Designing a minibinder against an AraC family transcriptional regulator

We begin with a helical minibinder of 90 residues, lying against a helical face of its target, an AraC family transcriptional regulator from Prevotellaceae. None of these binders has been made or tested, and every structure and binding outcome is computed.

The target: MGLDSEKIDKIESLLDKWCENGGYRDSTVNMPMLSAKLRIPRPELSCYFENYLKSSFRIWLSDIRFKEAQRMLLEECRYSNDTISTECGFSSHAHLYKIFKAKTGYTPGKWRDSVRKKR

The starting binder: MGWVMRQQFLNALARSPEEARAFLEREGRRRAEYRRRSPEARAEAEELYRRGDATAGIFFGYAQLEARLNGEDPRRAIEAEVERLRRLAA

Predicted structure:
């Protein structure tokens, strides 16, 4: 199934609105739930992730959550790890720590310190 | 700029600046087709930008991403694009 530019733009817009409304914060969300929420047939949504984004929903969502966690860690107000986990949709502190270790080699706090020491 | 496009750009940039630039070129061509078809789409983009709506990135995220790749101020890039669209509408 090919995706034309109009369909790509529509799916992108729906995903952007879903993220803006905090959809990524639901730690239990999956492809069937996303498909139903956005009213996009599962084959089309799967095609969008696989063929247009060259990814999967799970990997894409992990990247979204990771970038949000990085943003919160660098805010001047100091958020607790509990708050960051909840606000970014991680199921637990362990989940947040695992993603940071996998992507950066650091815990969230250590990553923040390493970024702030760089120019 | 929207959540999806920003993440695509960041993923491309993590691989190389060249891939990030190629992404911007591909998306620029695709989105230009949309703009060419509809004066209403151009007007909508300006309205969304004025309101601070996150979906304005469909029309201006391209300028923001290119500015970041070049080390320039993204807000100035959006302002320049808004002015360009106003001239086209006149």
């Amino acid at each position: 199934m090919g995706l034309d530019s109009e369909k790509i733009d529509k799916i992108e817009s729906l995903l952007d609105k879903w993220c803006e409304n905090g959809g990524y914060r639901d730690s239990t969300v999956n492809m069937p739930m996303l498909s139903a929420k956005l009213r996009i047939p599962r084959p089309e949504l799967s095609c969008y992730f696989e063929n247009y984004l060259k990814s999967s929903f799970r990997i894409w969502l992990s990247d979204i959550r990771f970038k949000e966690a990085q943003r919160m860690l660098l805010e001047e107000c100091r958020y607790s790890n509990d708050t960051i986990s909840t606000e970014c949709g991680f199921s637990s502190h362990a989940h947040l720590y695992k993603i940071f270790k996998a992507k950066t080699g650091y815990t969230p706090g250590k990553w923040r310190d390493s970024v702030r020491k760089k120019r | 700029m929207g959540w999806v496009m920003r993440q695509q750009f960041l993923n491309a940039l993590a691989r190389s600046p060249e891939e990030a630039r190629a992404f911007l070129e591909r998306e620029g061509r695709r989105r230009a087709e949309y703009r060419r078809r509809s004066p209403e789409a151009r007007a909508e983009a300006e309205e969304l930008y004025r309101r601070g709506d996150a979906t304005a990135g469909i029309f201006f995220g391209y300028a923001q991403l290119e500015a970041r790749l070049n080390g320039e101020d993204p807000r100035r890039a959006i302002e320049a694009e808004v002015e360009r669209l106003r001239r086209l509408a006149a």

On the binder's first helix, W3 nestles among target D16, C19, E20, Y24, I64 and E68, while V4, Q7, Q8 and L10 extend the contact. From the second helix, E27, R30 and R31 reach target Y52, D9 and E12, respectively. Each candidate makes replacements in the running best, which at first is this starting design.

1. We try G2F, V4L and R31L. G2 grazes target D16, V4 rests against target E12 and L15, and R31 forms a salt bridge with that same E12. The resulting complex is predicted to be far looser than with the running best. No reliable pose emerges. Added bulk and a lost charge pair could both contribute.

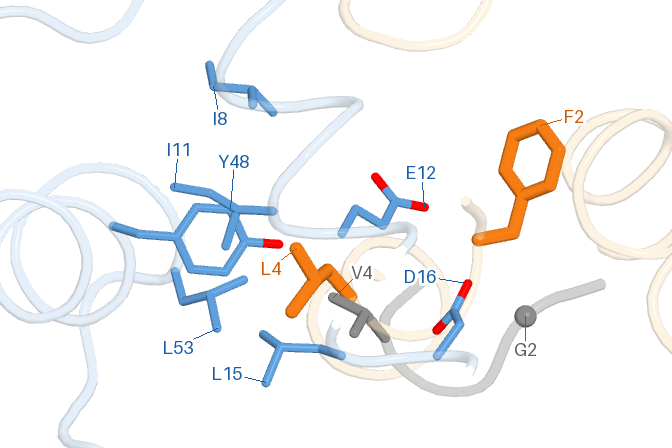
V4L and G2F, laid onto the earlier pose near target E12, L15 and D16, with old side chains gray, new ones orange and target residues blue. Here and below, any dashes link polar atoms that lie close in one sampled model; a bond that most other predictions lack is treated as absent in the text.

2. Next come R35Y and I58T. R35 has no lasting target contact, while I58 leans on target S13. This variant is predicted to bind more strongly than the running best, and we keep both replacements. T58 touches target E12 and S13 and hydrogen-bonds to D16, and binder R31 gains a salt bridge to target D9. Y35 stays uninvolved. A small hydroxyl-bearing side chain plausibly suits this polar patch, though its effect is not isolated.

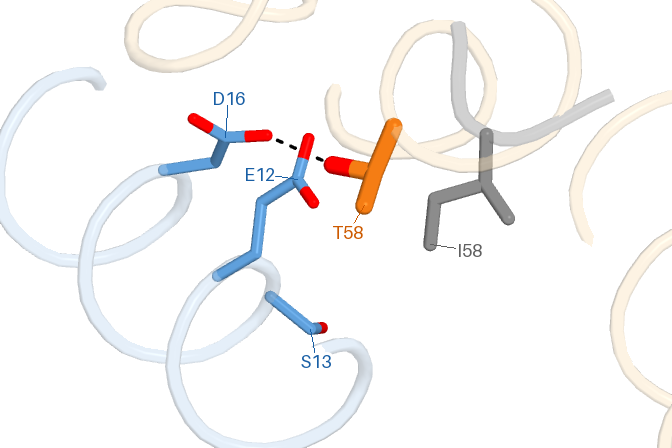
I58T beside target E12, S13 and D16.

3. Now take R6Y and E27D. R6 brushes target K67, and E27 hydrogen-bonds to target Y52 while sitting near the like charge of target E12. The variant is expected to show much weaker binding than the running best. It cannot be placed with confidence; perhaps aspartate, one carbon shorter, fails to reach the tyrosine.

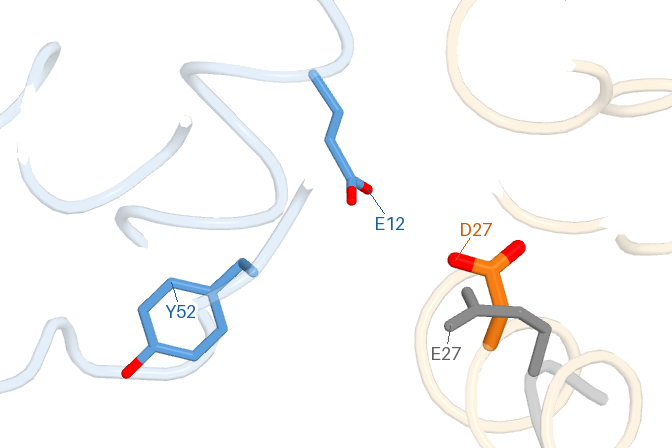
E27D with target E12 and Y52.

4. E27H and Y34W change the partner of target Y52 and a tyrosine lying against target E6. Relative to the running best, the pair is predicted to weaken the association greatly. There is no dependable pose to inspect. Histidine may not reproduce the glutamate's hydrogen bond, or tryptophan may be too bulky.

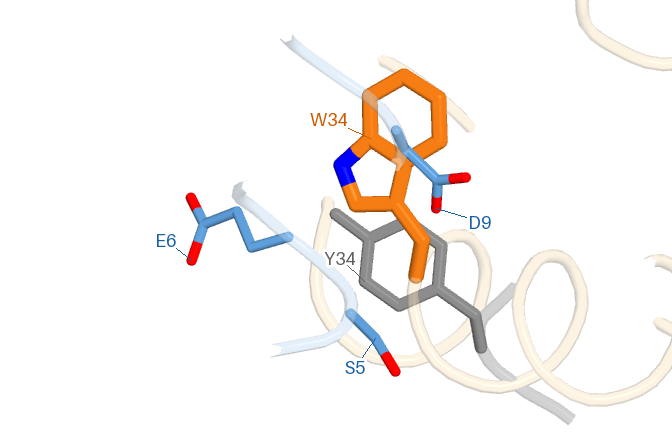
Y34W near target S5, E6 and D9.

5. M1R and G2Y alter the binder's tip, where both residues skim target D16 and M1 also skims E20. So modified, the binder is expected to bind less readily. R1 lies against target D16 and Y2 only grazes it. The pose shifts, and binder W3 gains target W60 and K67 but loses its packing against D16 and E20 and its hydrogen bond to E20. Displacing the tryptophan may be the cost.

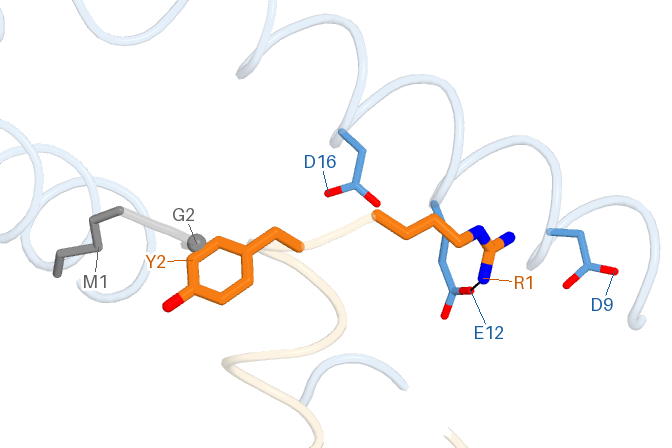
M1R and G2Y near target D9, E12 and D16, with the old binder laid onto the new pose.

6. E47R and D53E replace residues in the third helix and a loop, neither in steady contact with the target. This complex is predicted to be tighter than with the running best, so both carry forward. The new residues make no steady contact either. Reduced negative charge might suit this acidic target face, but the contacts offer no explanation.

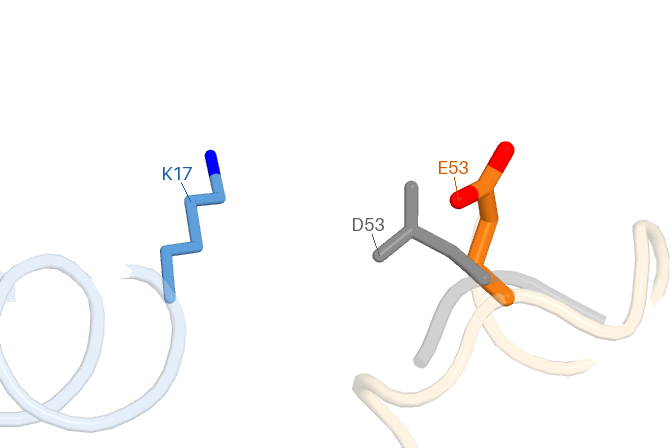
D53E with target K17.

7. R15Q and A77V fall in the first and fifth helices, both off the interface. The variant is modelled as binding less strongly than the running best. Neither new residue engages the target. Binder R30 gains target I8, while T58 loses its contact with target S13 and its hydrogen bond to D16. How the replacements would cause this is unclear.

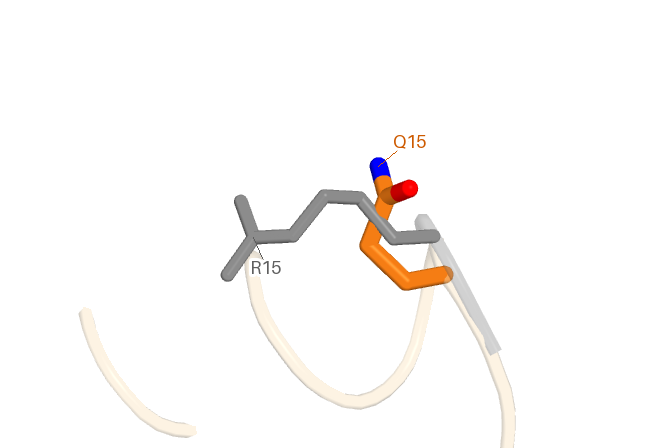
R15Q, with no target residue close enough to draw.

8. Consider R36L, Y49R and R68V, at three positions without lasting target contacts. This candidate is expected to bind more weakly than the running best. The new side chains also stay clear, and T58 again lets go of target S13 and D16. Any effect seems indirect.

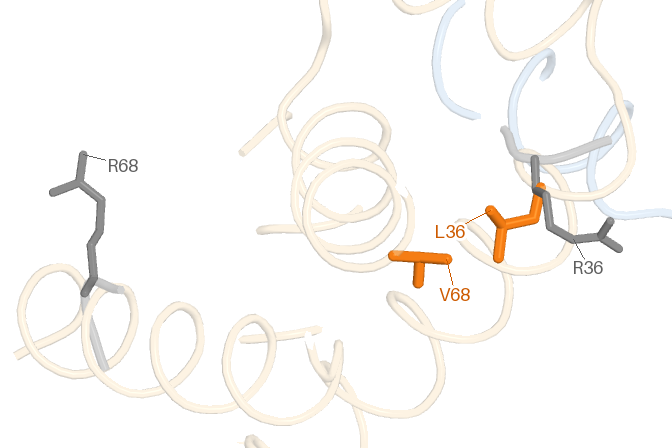
R36L and R68V, with no target residue within drawing range.

9. We repeat R36L and R68V, both away from the interface, leaving Y49 alone. Relative to the running best, they weaken the predicted association. Neither makes contact, T58 loses the same partners, and binder Y34 parts from target S5. Evidently a setback does not require Y49R.

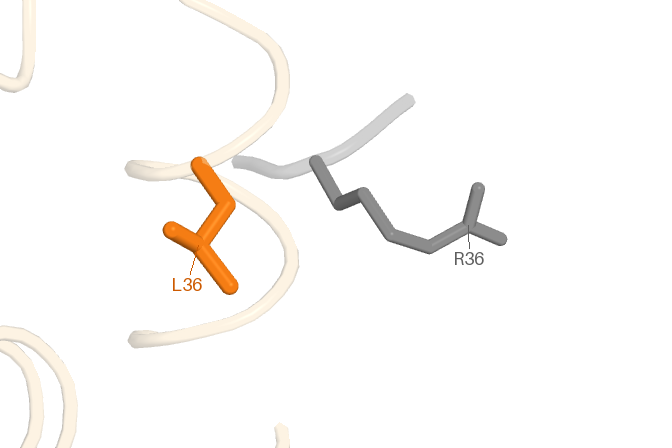
R36L, with no target residue near enough to show.

10. Here Y49R, off the interface, joins M5L, whose methionine lightly touches target E12. With these replacements, the binder is expected to bind less readily. L5 keeps the light touch, binder A89 gains a backbone hydrogen bond to target K67, and T58 again loses target S13 and D16. That exchange singles out neither replacement.

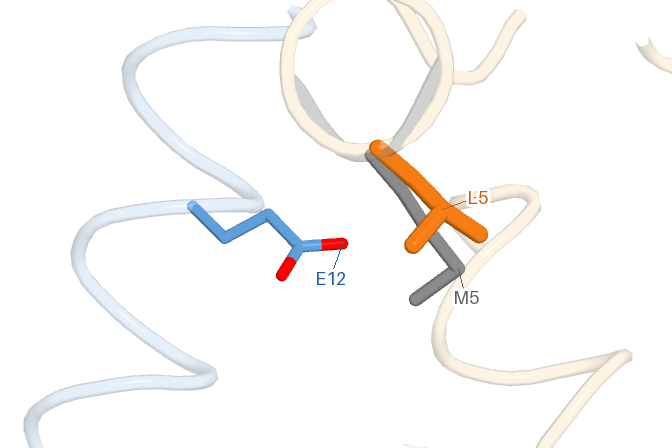
M5L beside target E12.

11. Now we combine M5L, R36L and Q64Y. Of the old residues, only M5 even grazes the target, at E12. The complex is modelled as tighter than with the running best, and all three are kept. L5 still grazes target E12, while L36 and Y64 make no steady contact. Binder R30 gains target I8, and A89 gains the backbone bond to target K67. T58 loses target S13 and D16 here too, so that loss alone cannot explain the earlier setbacks. Only Q64Y is new to us, but it is not tested alone.

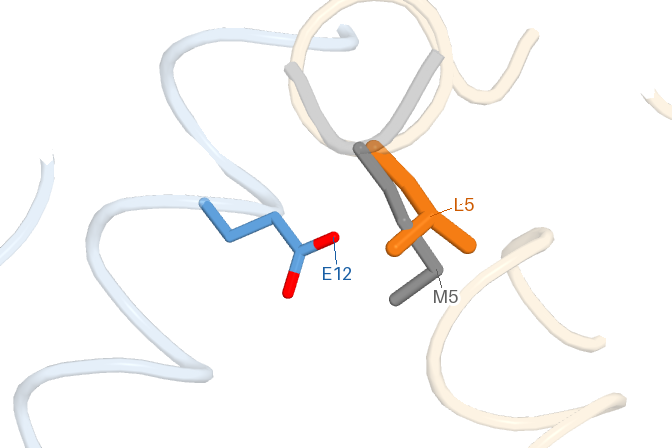
M5L and the neighboring target E12.

12. Next are R30K and Y34F. R30 hydrogen-bonds to target S5, lies against I8 and forms a salt bridge with D9; Y34 rests on target S5 and E6. The variant is predicted to bind far less strongly than the running best. K30 merely brushes target Y52, F34 retains only S5, and binder Q8 and E27 lose their packing against Y52. Charge alone may not substitute for arginine's reach and broad hydrogen-bonding head, although the missing tyrosine hydroxyl could also matter.

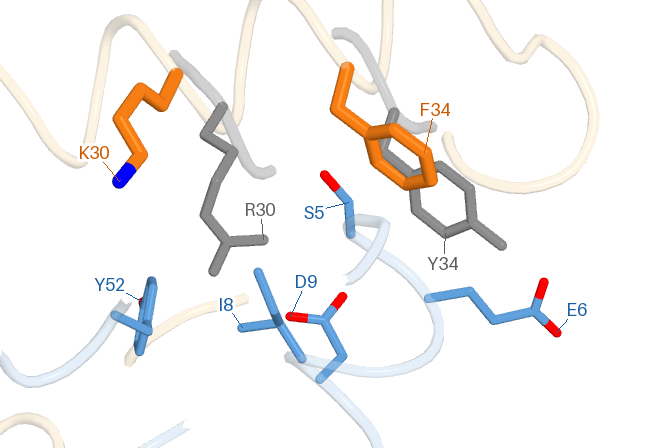
Y34F and R30K among target S5, E6, I8, D9 and Y52.

13. N11K and R30W replace an asparagine that skims target D63 and the arginine holding target S5, I8 and D9. This candidate is expected to show far weaker binding than the running best. No trustworthy pose appears. Tryptophan cannot form the salt bridge, a plausible cause, though K11 may contribute.

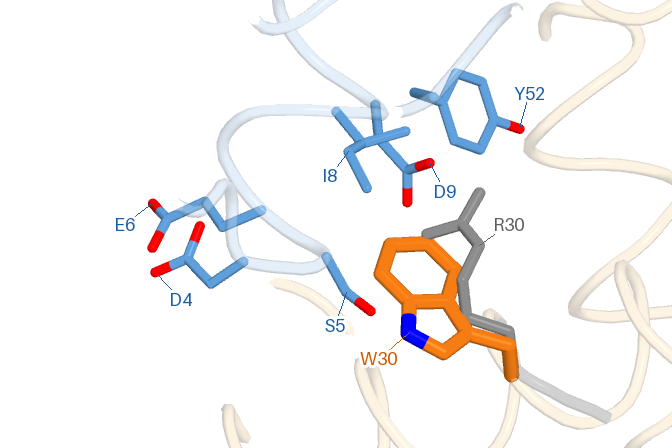
R30W, laid onto the earlier pose near target S5, I8 and D9.

14. We turn to V4A and R6M. V4 sits against target E12 and L15, with a backbone hydrogen bond to D16, and R6 now forms a salt bridge with target E68. Relative to the running best, the computed association is much weaker. The binder's placement becomes uncertain. Alanine may underfill the valine's space, and methionine gives up the charge pair.

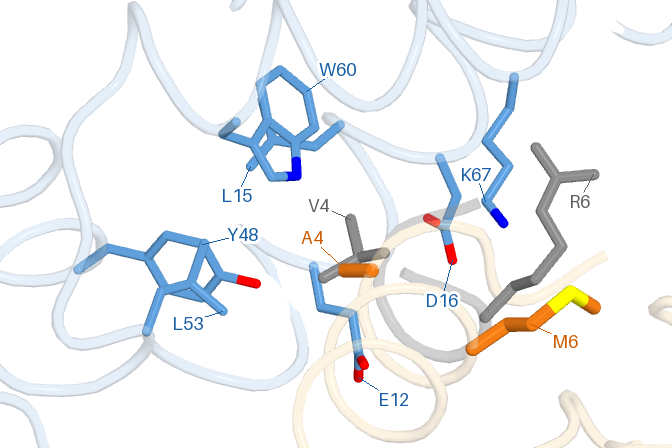
V4A and R6M with target E12, L15, D16 and K67.

15. E27N and R30E change the residues that hold target Y52 and target S5, I8 and D9. Carrying both, the binder is expected to bind much less readily. We get no convincing pose. Glutamate probably repels target D9, and asparagine may fall short of Y52.

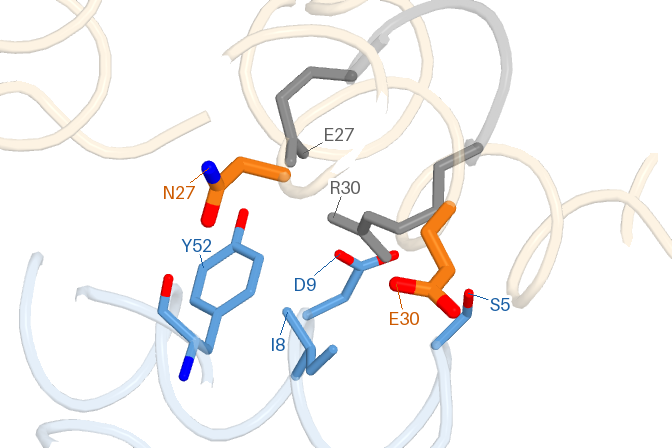
R30E and E27N, laid onto the earlier pose by target S5, I8, D9 and Y52.

16. R15Q and A77V return, their positions still without steady target contact. The complex is predicted to be tighter than with the running best, and we keep the pair. Neither new residue engages the target, so the contacts leave this unexplained. The same pair fares worse in candidate 7, suggesting dependence on the surrounding sequence or variability in the prediction.

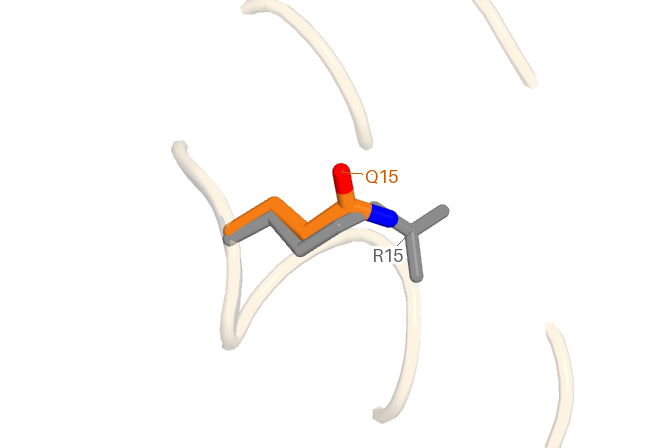
R15Q, with no target residue close enough to appear.

17. Take R31E and R37D. R31 forms salt bridges with target D9 and E12, while R37 just reaches target S5. The variant is predicted to bind far more weakly than the running best. No reliable pose is found, probably because two new acids now face an already acidic helix.

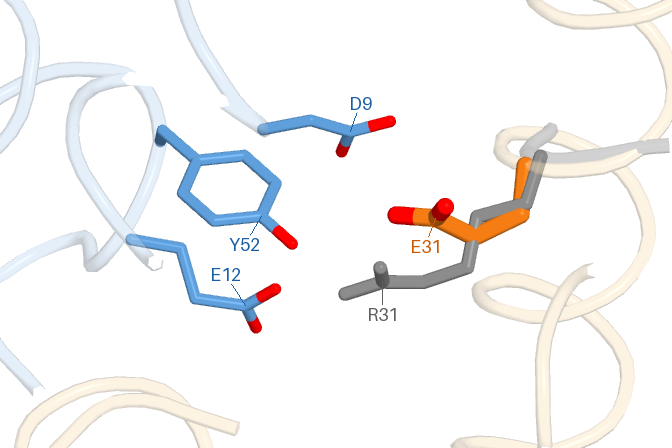
R31E, laid onto the earlier pose near target D9, E12 and Y52.

18. E27F and Y34H replace the glutamate bonded to target Y52 and the tyrosine covering target S5 and E6. Relative to the running best, they are predicted to weaken the association sharply. H34 keeps both neighbors, but F27 only grazes target E12. Binder Q8 loses target Y52 and R30 loses its bond to target S5, although R31 gains packing against target D9. Losing the hold on Y52 seems the likeliest cause.

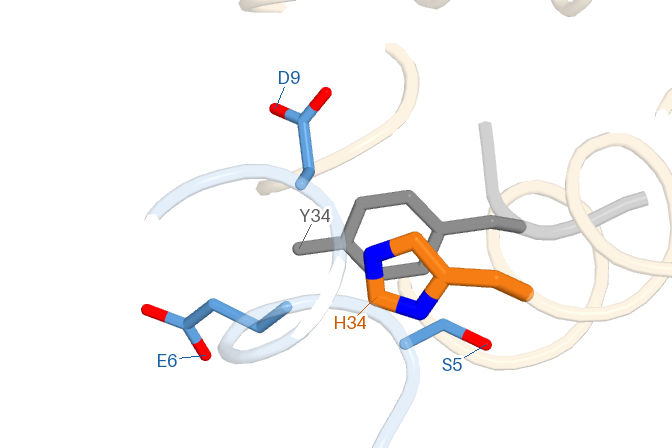
Y34H beside target S5, E6 and D9.

19. Q8R and R30K change the glutamine against target Y52 and L53 and the arginine at target S5, I8 and D9. So altered, the binder is expected to bind far less readily. R8 forms a salt bridge with target E12, and K30 keeps only the bridge to D9. The pose shifts: binder V4 gains target W60, while W3 gains target K67 but loses E20 and its packing against D16. An extra charge pair apparently cannot repay the disruption.

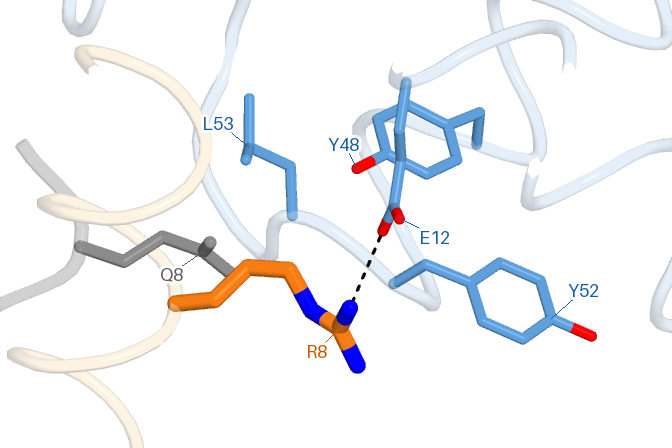
Q8R among target E12, Y48, Y52 and L53.

The best design overall is candidate 16, predicted to bind far better than the start, with a confidently modelled interface. It carries M5L, R15Q, R35Y, R36L, E47R, D53E, I58T, Q64Y and A77V.

Its sequence: MGWVLRQQFLNALAQSPEEARAFLEREGRRRAEYYLRSPEARAEAERLYRRGEATAGTFFGYAYLEARLNGEDPRRVIEAEVERLRRLAA

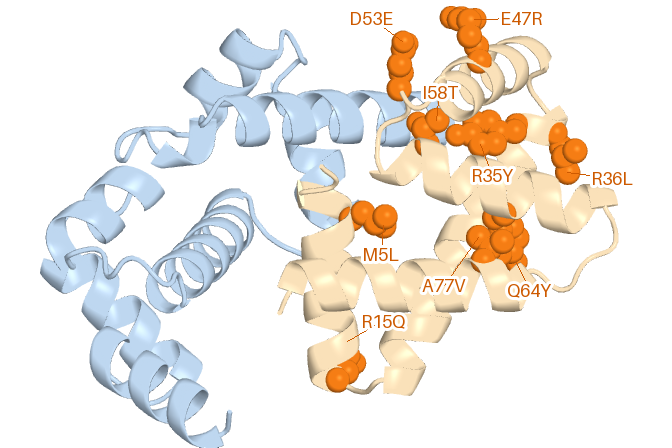
The final complex, with the target pale blue, the binder pale orange and side chains that differ from the start as orange spheres.

So what does this target want? On the binder's first helix, the predictions favor keeping a large aromatic, W3, in the patch around target C19, E20, Y24 and I64, and a compact hydrophobic residue, V4, against target E12 and L15. Beside them, Q7 covers target D63 and I64, Q8 covers Y52 and L53, and L10 meets K67.

On the second helix, they favor glutamate at 27 for target Y52, arginines at 30 and 31 for the acidic stretch bearing target D9 and E12, and tyrosine at 34 over target S5 and E6. Every candidate that changes one of these four fares far worse, though always with another replacement alongside.

The predicted gains come from the rim of the interface and beyond, often without a clear structural reason. The predictions therefore favor exploring there, while avoiding acids at binder positions 30 and 31, changes that pull W3 away from target E20, and even conservative-looking swaps at the heart of the interface, such as E27D or R30K.